# Antibody mutations against a Galbibacter lipocalin

The target is a lipocalin family protein from Galbibacter.

Target sequence: MKRFLFFSLLTLFITFTSCSNDDDGYTPYNQRLIGQWFLTGVTQNGMLTAPDECTSQTYLNFVNLEDVITQSYGKDMNDVCNSTAAEAFKYAVSENLQLVLFDDEEAFNIFDIIDLTGNELTIEDSGNGIQLVFQK

Starting heavy (HC) and light (LC) variable domains, each numbered sequentially: VH: EVQLVQSGAEVKKPGESLRISCKGSGYSFTYRAIEWVRQMPGKGLEWMGDILPYNSGTTYSPSFQGHVTISADKSISTAYLQWSSLKASDTAMYYCARQRGAKSLALGYWGQGTLVTVSS VL: DIVMTQTPLSLPVTPGEPASISCKSSQSLLYELSGKNGLTWYLQKPGQSPQLLIYWASNRASGVPDRFSGSGSGTDFTLKISRVEAEDVGVYYCQNSYTALITFGQGTKLEIK

Folding the sequences together gives this model.
């Protein structure tokens, strides 16, 4: 039986071309995203499962309408909790309901927003079929 | 072009304080962590810690926790490494570095180094 | 802390011949969901700052000649130079780029013999 594997949210996606032509921060979704969201579900072996106590510290912190901080946590082979470095980005939500993380150096992560309520965010990397569920 | 420019070499005596600097340019300084790396004479590289200027969040190597202070002033795009009381064993080259880009902990940009010599 | 162990520590090479440096980590550096390995290689030429050679175990950094290649996964990684040139002299380091607590190997000094 596999443990939750350490991963970085930022390694799950291939960065591609620019955002859509007419979406420059779809403000109503940005406002709903504000806050700190902790990971509560990860697709693993085709099943959406709850992470362990270490991995569940993984977060997206939408600090304001423009900025997000993220950090990933996971257990190593010795069952010790480790993390990636915290990283800061700009973010936007496209008209196609894609969450885009970017900076002035071309890096983009594109997640499909599958669901967004007042306290639950589900995003998906459709290239890998991995869903991530966060709660605030 | 991304550049990290460090303050000049220092010659100090044991017990003195010191603050050295690393100024970043050519990128959005606030959004990228600055790493500090020590290299003692004739020795390898040792990571000391880092700071994310956005929120001044710091992480220290266990070997350096409590021995140095890492800080930043994002208004002037500058990170600092600081000792309150230098020891002869602090004699080393000190580098600042920044990750190559988002999504990577690889250090793509390095300062030129600051040589610190601590002797009586 | 993840311990990074390099072999050999000293590597004399005749120009034009290949070189190989091993780096082993005390635990896996594989992000299994993405398939990427958090392993980085640097060269520090005499009197210079370190320079990035390879990231994610096998990706060459910009401007790095294709005679340099990285391979491996999990705990075992290798840097190869297909034909050593005089400007390749210096100390090579591997780095744990898997967790925020960065650690380096001891270094491998490559010299022309």
């Amino acid at each position: 039986m596999k443990r939750f594997l350490f991963f970085s949210l930022l390694t799950l996606f291939i960065t591609f071309t620019s955002c859509s032509n007419d979406d420059d921060g779809y403000t109503p979704y940005n406002q709903r995203l504000i806050g700190q969201w902790f990971l509560t579900g990860v697709t693993q072996n085709g099943m959406l499962t709850a992470p362990d106590e270490c991995t569940s510290q993984t977060y997206l912190n939408f600090v304001n309408l423009e900025d997000v901080i993220t950090q990933s946590y996971g257990k190593d082979m010795n069952d010790v909790c480790n993390s990636t470095a915290a990283e800061a980005f700009k973010y936007a939500v496209s008209e196609n309901l894609q969450l885009v993380l970017f900076d002035d150096e071309e890096a983009f992560n594109i997640f499909d927003i599958i669901d967004l309520t007042g306290n639950e965010l589900t995003i998906e990397d459709s290239g890998n079929g991995i869903q991530l569920v966060f709660q605030k | 072009e991304v550049q990290l420019v460090q303050s000049g070499a220092e010659v100090k005596k044991p017990g003195e304080s010191l603050r050295i600097s690393c100024k970043g340019s050519g990128y959005s300084f606030t959004y990228r962590a600055i790493e500090w790396v020590r290299q003692m004479p004739g020795k390898g590289l040792e990571w000391m810690g880092d700071i994310l200027p956005y929120n001044s969040g710091t992480t220290y190597s266990p070997s350096f926790q409590g021995h140095v202070t890492i800080s930043a002033d994002k208004s002037i795009s500058t990170a600092y490494l600081q000792w309150s009381s230098l020891k002869a064993s602090d004699t080393a080259m000190y580098y600042c570095a920044r990750q190559r880009g988002a999504k990577s902990l690889a250090l793509g940009y390095w300062g030129q180094g600051t040589l610190v010599t601590v002797s009586s | 802390d993840i311990v990074m162990t390099q072999t050999p520590l000293s590597l004399p090479v005749t120009p034009g011949e290949p070189a190989s440096i091993s780096c082993k980590s005390s635990q896996s550096l594989l992000y299994e969901l993405s398939g990427k390995n958090g392993l980085t290689w640097y060269l520090q030429k005499p009197g210079q700052s370190p320079q990035l050679l390879i990231y994610w175990a096998s990706n060459r950094a910009s401007g790095v000649p294709d005679r340099f290649s990285g391979s491996g996964s999990g705990t075992d990684f290798t840097l190869k130079i297909s034909r050593v040139e005089a400007e390749d002299v210096g100390v090579y380091y591997c780095q744990n780029s898997y967790t925020a607590l960065i650690t380096f190997g001891q270094g491998t000094k490559l010299e022309i013999k």

The structures and effects described here come from a structural model, so they are plausible predictions that no experiment has checked.

## Step 1: LC Glu32 to Asp

We begin in CDR-L1, where LC Glu32 packed against the target's Leu5. (Residues without an HC or LC label belong to the target.) Changing it to Asp brought a large predicted loss, and the model could no longer place the antibody reliably. Asp keeps the charge but is one carbon shorter, so reach may have mattered. The starting design remained the parent, the best so far.

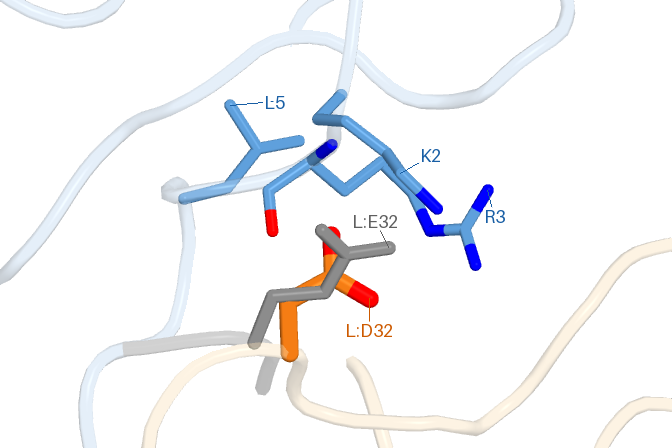
LC Glu32 to Asp near Lys2, Arg3 and Leu5, with the old side chain gray, the new one orange and target residues blue. The close-ups each come from a single predicted structure, whose polar contacts are dashed; a bond that most other predictions lack is treated as absent in the text.

## Step 2: LC Ser34 to Val

LC Ser34 hydrogen-bonded to Thr11 and lay against both Thr11 and Leu12. With Val there, predicted binding was essentially unchanged, and the parent stayed. Val only grazed Ser8 and Asn128, while LC Leu33 picked up Leu5. The hydroxyl's bond was apparently dispensable.

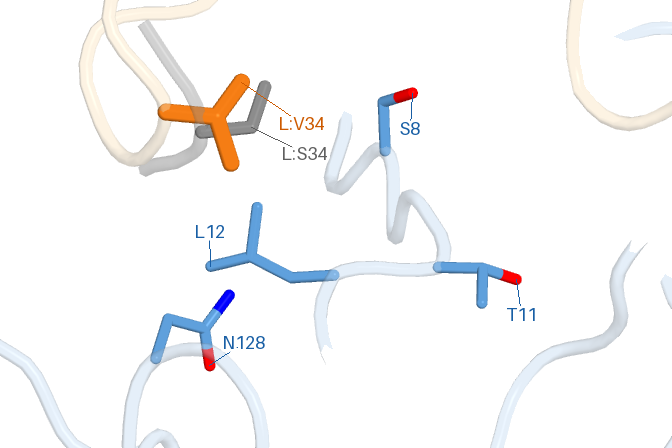
LC Ser34 to Val, with Ser8, Thr11, Leu12 and Asn128.

## Step 3: LC Lys36 to Val

LC Lys36 had no lasting contact with the target. The Val variant was a better predicted binder and became the parent. Val made no lasting contact either, although HC Tyr54 gained a hydrogen bond to Asn64 and HC Asn55 settled against Ile69. These distant changes do not readily explain the gain; a β-branched residue may have steadied CDR-L1.

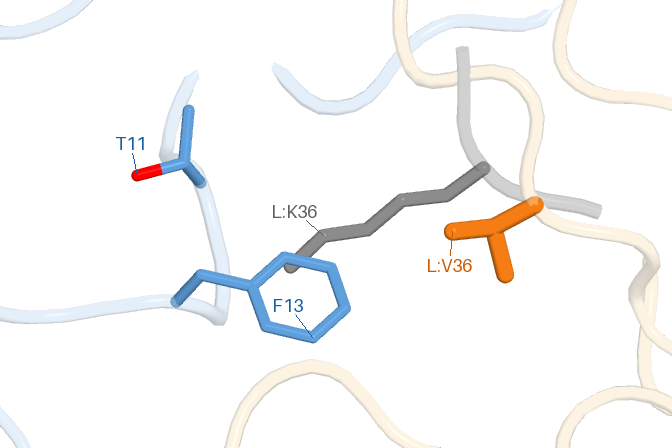
LC Lys36 to Val, with Thr11 and Phe13.

## Step 4: HC Tyr54 to His

In CDR-H2, HC Tyr54 rested on Val63, Asp67, Ile69 and Ala88 and hydrogen-bonded to Asn64 and Asp67. His made a much poorer predicted binder and was dropped. No dependable pose emerged. The smaller, more polar ring probably could not both cover the hydrophobic patch and reach the polar partners.

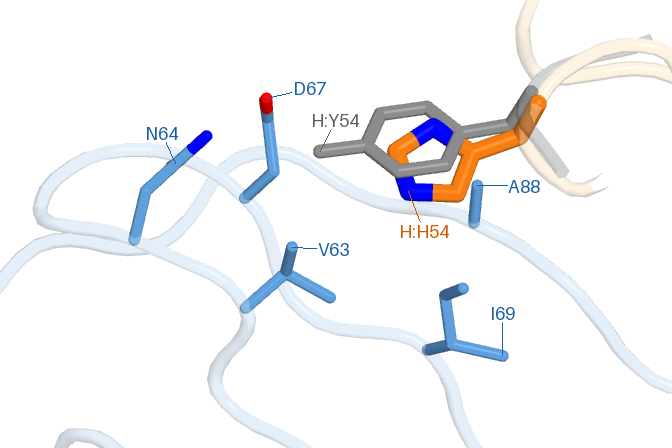
HC Tyr54 to His, overlaid on the parent's pose, with Val63, Asn64, Asp67, Ile69 and Ala88.

## Step 5: HC Lys103 to Arg, LC Leu33 to Ser, LC Thr99 to Gly

HC Lys103 touched Leu10 and bonded through its backbone to Glu87. LC Leu33 lay on Phe7, and LC Thr99 on Phe6 and Asn82. Mutating all three caused a large predicted loss, so none was kept. The binding mode became uncertain. Stripping packing from two phenylalanines is a plausible cause, but no single mutation can be blamed.

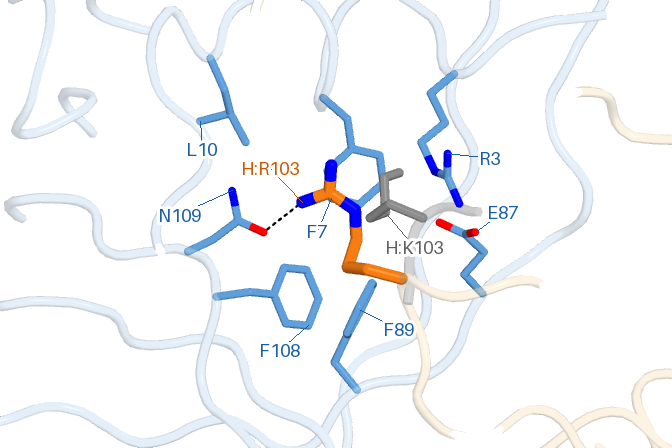
HC Lys103 to Arg, with target residues including Leu10, Glu87, Phe89 and Asn109.

## Step 6: HC Tyr31 to Phe

HC Tyr31, in CDR-H1, hydrogen-bonded to Asp67 and Lys90 and packed against them and Ala88. Phe removes just the hydroxyl. The result was a far poorer predicted binder, which was set aside. The model found no convincing arrangement, suggesting that the hydroxyl's link to those two charged residues anchored the complex.

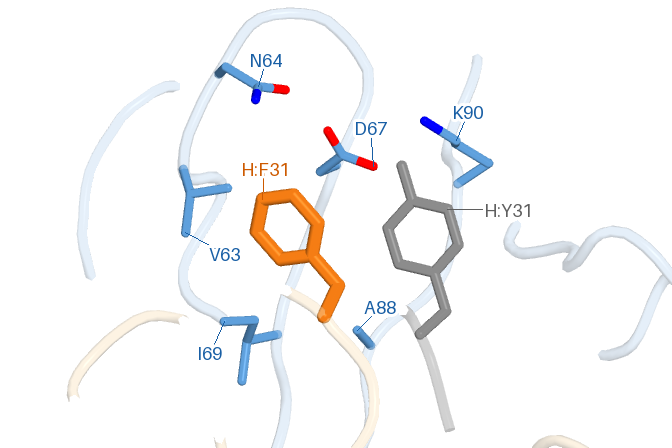
HC Tyr31 to Phe, with target residues including Asp67, Ala88 and Lys90.

## Step 7: HC Asn55 to Arg

HC Asn55 sat against Ile69. Arg produced a large predicted loss and went no further. The antibody's placement was unresolved, perhaps because a long, charged side chain fitted badly beside this hydrophobic spot.

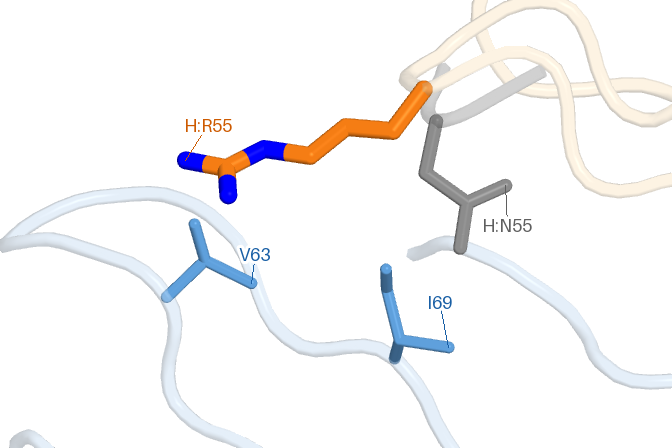
HC Asn55 to Arg, overlaid on the parent's pose, with Val63 and Ile69.

## Step 8: HC Arg98 to Lys, LC Leu33 to Ile, LC Thr99 to Asp

HC Arg98 formed a salt bridge with Glu105, LC Leu33 touched Phe7, and LC Thr99 touched Phe6 and Asn82. Together the mutations left predicted binding about level, and the parent stood. HC Lys98 lost the bridge, LC Ile33 packed on Asn128 and Ile130 instead, and LC Asp99 hydrogen-bonded to Asn82 and the Ser83 backbone. Gains and losses may have cancelled.

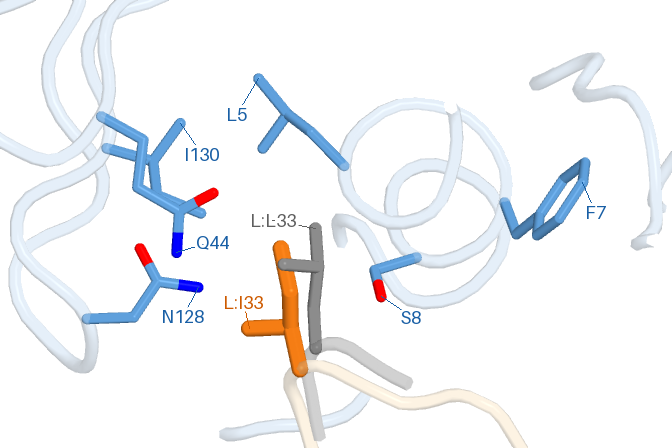
LC Leu33 to Ile, with target residues including Phe7, Asn128 and Ile130.

## Step 9: HC Gly101 to Lys

In CDR-H3, HC Gly101 only brushed Glu105. Lys gave a predicted gain and was carried forward. It packed against Glu106 and formed a salt bridge with it, while HC Ala102 and HC Lys103 reached Phe108. A positive charge likely suited this acidic stretch, even though some polar contacts elsewhere disappeared, including the bridge from HC Arg32 to Glu105.

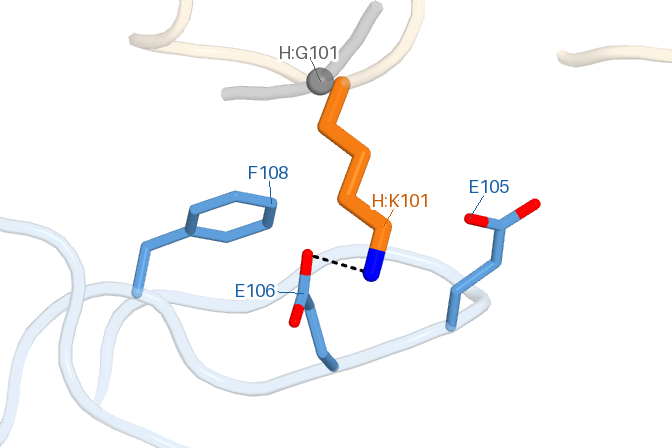
HC Gly101 to Lys, with Glu105, Glu106 and Phe108.

## Step 10: LC Tyr31 to Gly

LC Tyr31 leaned on Ser8, near the target's N-terminus. The Gly variant was a poorer predicted binder and was not kept. Gly held no contact, so the missing ring probably left this surface uncovered, and the loop may have loosened too.

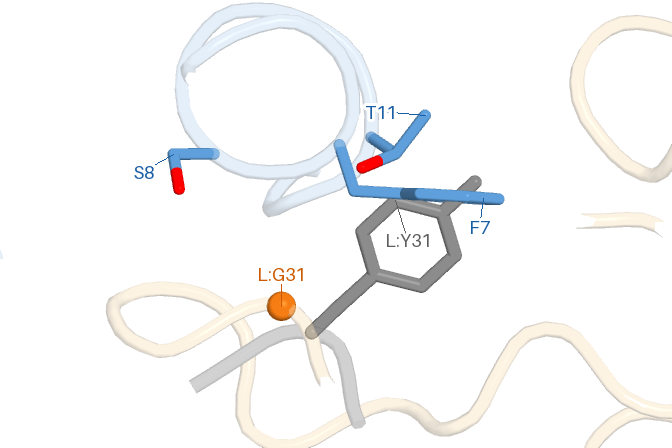
LC Tyr31 to Gly, with Phe7, Ser8 and Thr11.

## Step 11: HC Lys103 to Gly, HC Leu105 to Gly, LC Leu101 to Ile

HC Lys103 packed on Phe89 and Phe108 and hydrogen-bonded to Asn109, the Leu10 backbone and, through its own backbone, Glu87. HC Leu105 skimmed Ala85, and LC Leu101 had no regular partner. The combination was a better predicted binder and became the parent.

The pose shifted. HC Gly103 kept only the backbone bond to Glu87, and neither HC Gly105 nor LC Ile101 held a contact. HC Arg32 gained Phe89, and the backbones of HC Ser28 and HC Ala102 bonded to Asp104 and Asp103 respectively, while HC Lys101 stopped packing on Glu106. A slimmer CDR-H3 may have seated more easily, though the three contributions cannot be separated.

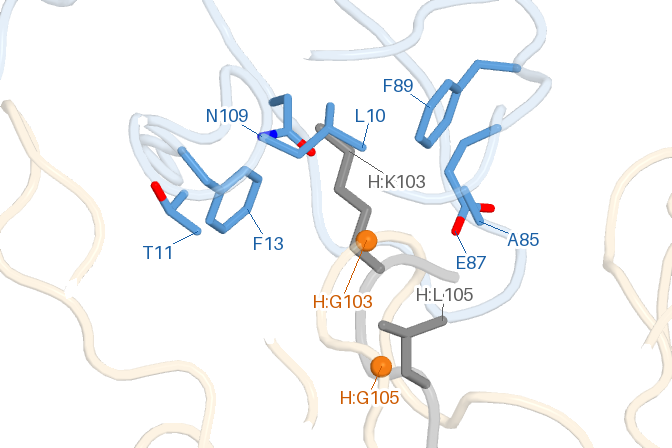
HC Lys103 to Gly and HC Leu105 to Gly, with target residues including Ala85, Glu87, Phe89 and Asn109.

## Step 12: HC Leu52 to Ile

HC Leu52 packed on Ala88. Its isomer Ile brought a large predicted loss and was discarded. The antibody moved, HC Ile52 had no stable partner, HC Tyr31 and HC Arg32 left Phe89, and the latter lost its bond to the Ala88 backbone. Branching nearer the main chain may have spoiled a close fit.

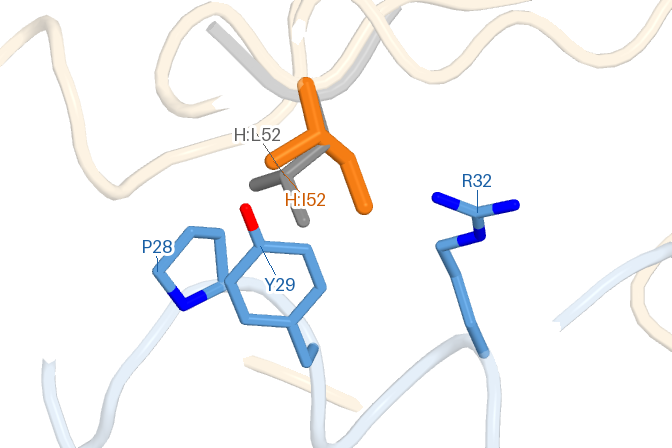
HC Leu52 to Ile, with the parent overlaid on the variant's pose, near the target's Pro28, Tyr29 and Arg32.

## Step 13: LC Thr99 to Asp

LC Thr99, in CDR-L3, packed on Asn82. Asp, now tried alone, made a poorer predicted binder, so Thr stayed. LC Asp99 formed a salt bridge with Arg3 in a shifted pose, and HC Arg32 lost Ala88 and Phe89. The new bridge seemingly did not repay the disruption. Step 8 had tolerated Asp with a different parent and companion mutations, so context probably mattered.

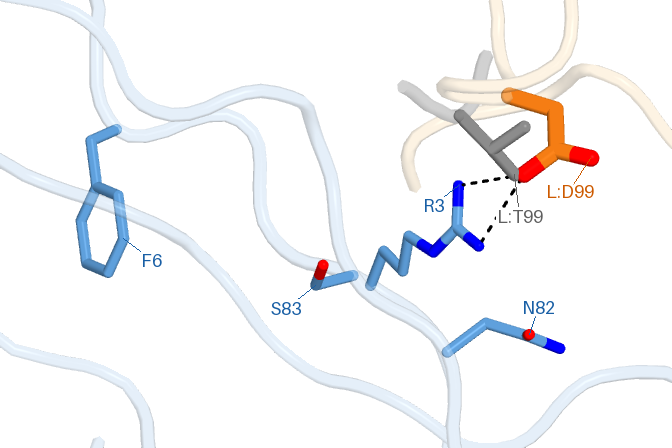
LC Thr99 to Asp, with Arg3, Phe6, Asn82 and Ser83.

## Step 14: LC Tyr31 to His

By now LC Tyr31 covered Phe6, Phe7, Ser8 and Thr11. His made little difference to predicted binding, and the parent was retained. It preserved the first three contacts and hydrogen-bonded to the Ser8 backbone. Alongside the Gly result, this suggested that a ring mattered more than tyrosine itself.

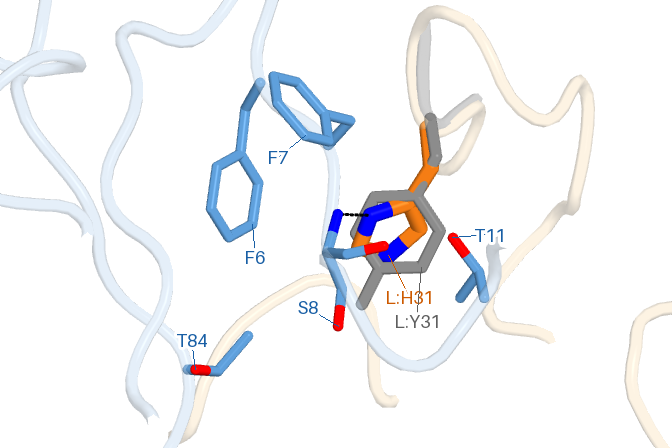
LC Tyr31 to His, with Phe6, Phe7, Ser8, Thr11 and Thr84.

## Step 15: HC Arg32 to Tyr

HC Arg32 bonded to the Ala88 backbone, packed on Phe89 and formed a salt bridge with Asp103. The Tyr variant was a comparable predicted binder and did not replace the parent. Tyr hydrogen-bonded to Asp103 and the Asp104 backbone. Meanwhile HC Lys101 took up Ala88 and Phe89 and bridged to Glu87, which may have compensated.

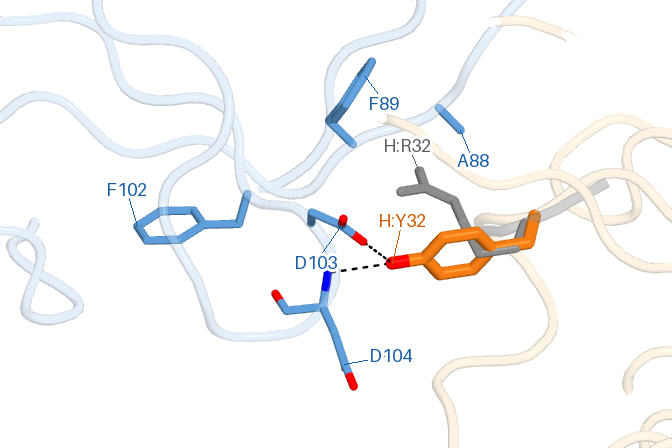
HC Arg32 to Tyr, with Ala88, Phe89, Phe102, Asp103 and Asp104.

## The resulting design

The best design came from step 11. It carried LC Lys36 to Val, LC Leu101 to Ile, HC Gly101 to Lys, HC Lys103 to Gly and HC Leu105 to Gly. It was a far better predicted binder than the start, with a confidently modelled interface.

Final sequences: VH: EVQLVQSGAEVKKPGESLRISCKGSGYSFTYRAIEWVRQMPGKGLEWMGDILPYNSGTTYSPSFQGHVTISADKSISTAYLQWSSLKASDTAMYYCARQRKAGSGALGYWGQGTLVTVSS VL: DIVMTQTPLSLPVTPGEPASISCKSSQSLLYELSGVNGLTWYLQKPGQSPQLLIYWASNRASGVPDRFSGSGSGTDFTLKISRVEAEDVGVYYCQNSYTAIITFGQGTKLEIK

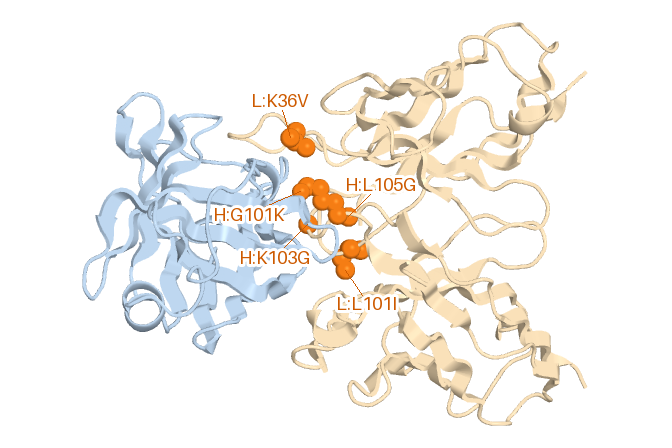
The whole final complex, with the target pale blue, the antibody pale orange and the mutated side chains as orange spheres.

## What this target wants

On the heavy chain, the predictions favored tyrosines at HC 31 and HC 54, with hydroxyls directed at Asp67 and rings over the neighboring strands, and Leu at HC 52 against Ala88. The acidic stretch from Asp103 to Glu106 suited positive or hydrogen-bonding partners: Lys helped at HC 101, and either Arg or Tyr served at HC 32. HC 103 could reach Glu87 with its backbone alone.

On the light chain, they favored covering Leu5 through Thr11 with a ring at LC 31, Glu at LC 32 and probably a hydrophobic residue at LC 33. They also preferred Val to Lys at LC 36, and Thr beside Asn82 at LC 99.

They argued against Arg at HC 55, Gly at LC 31 and Asp alone at LC 99. Above all, they warned against assuming that similar side chains are interchangeable: Phe at HC 31, His at HC 54, Ile at HC 52 and Asp at LC 32 each brought a large predicted loss.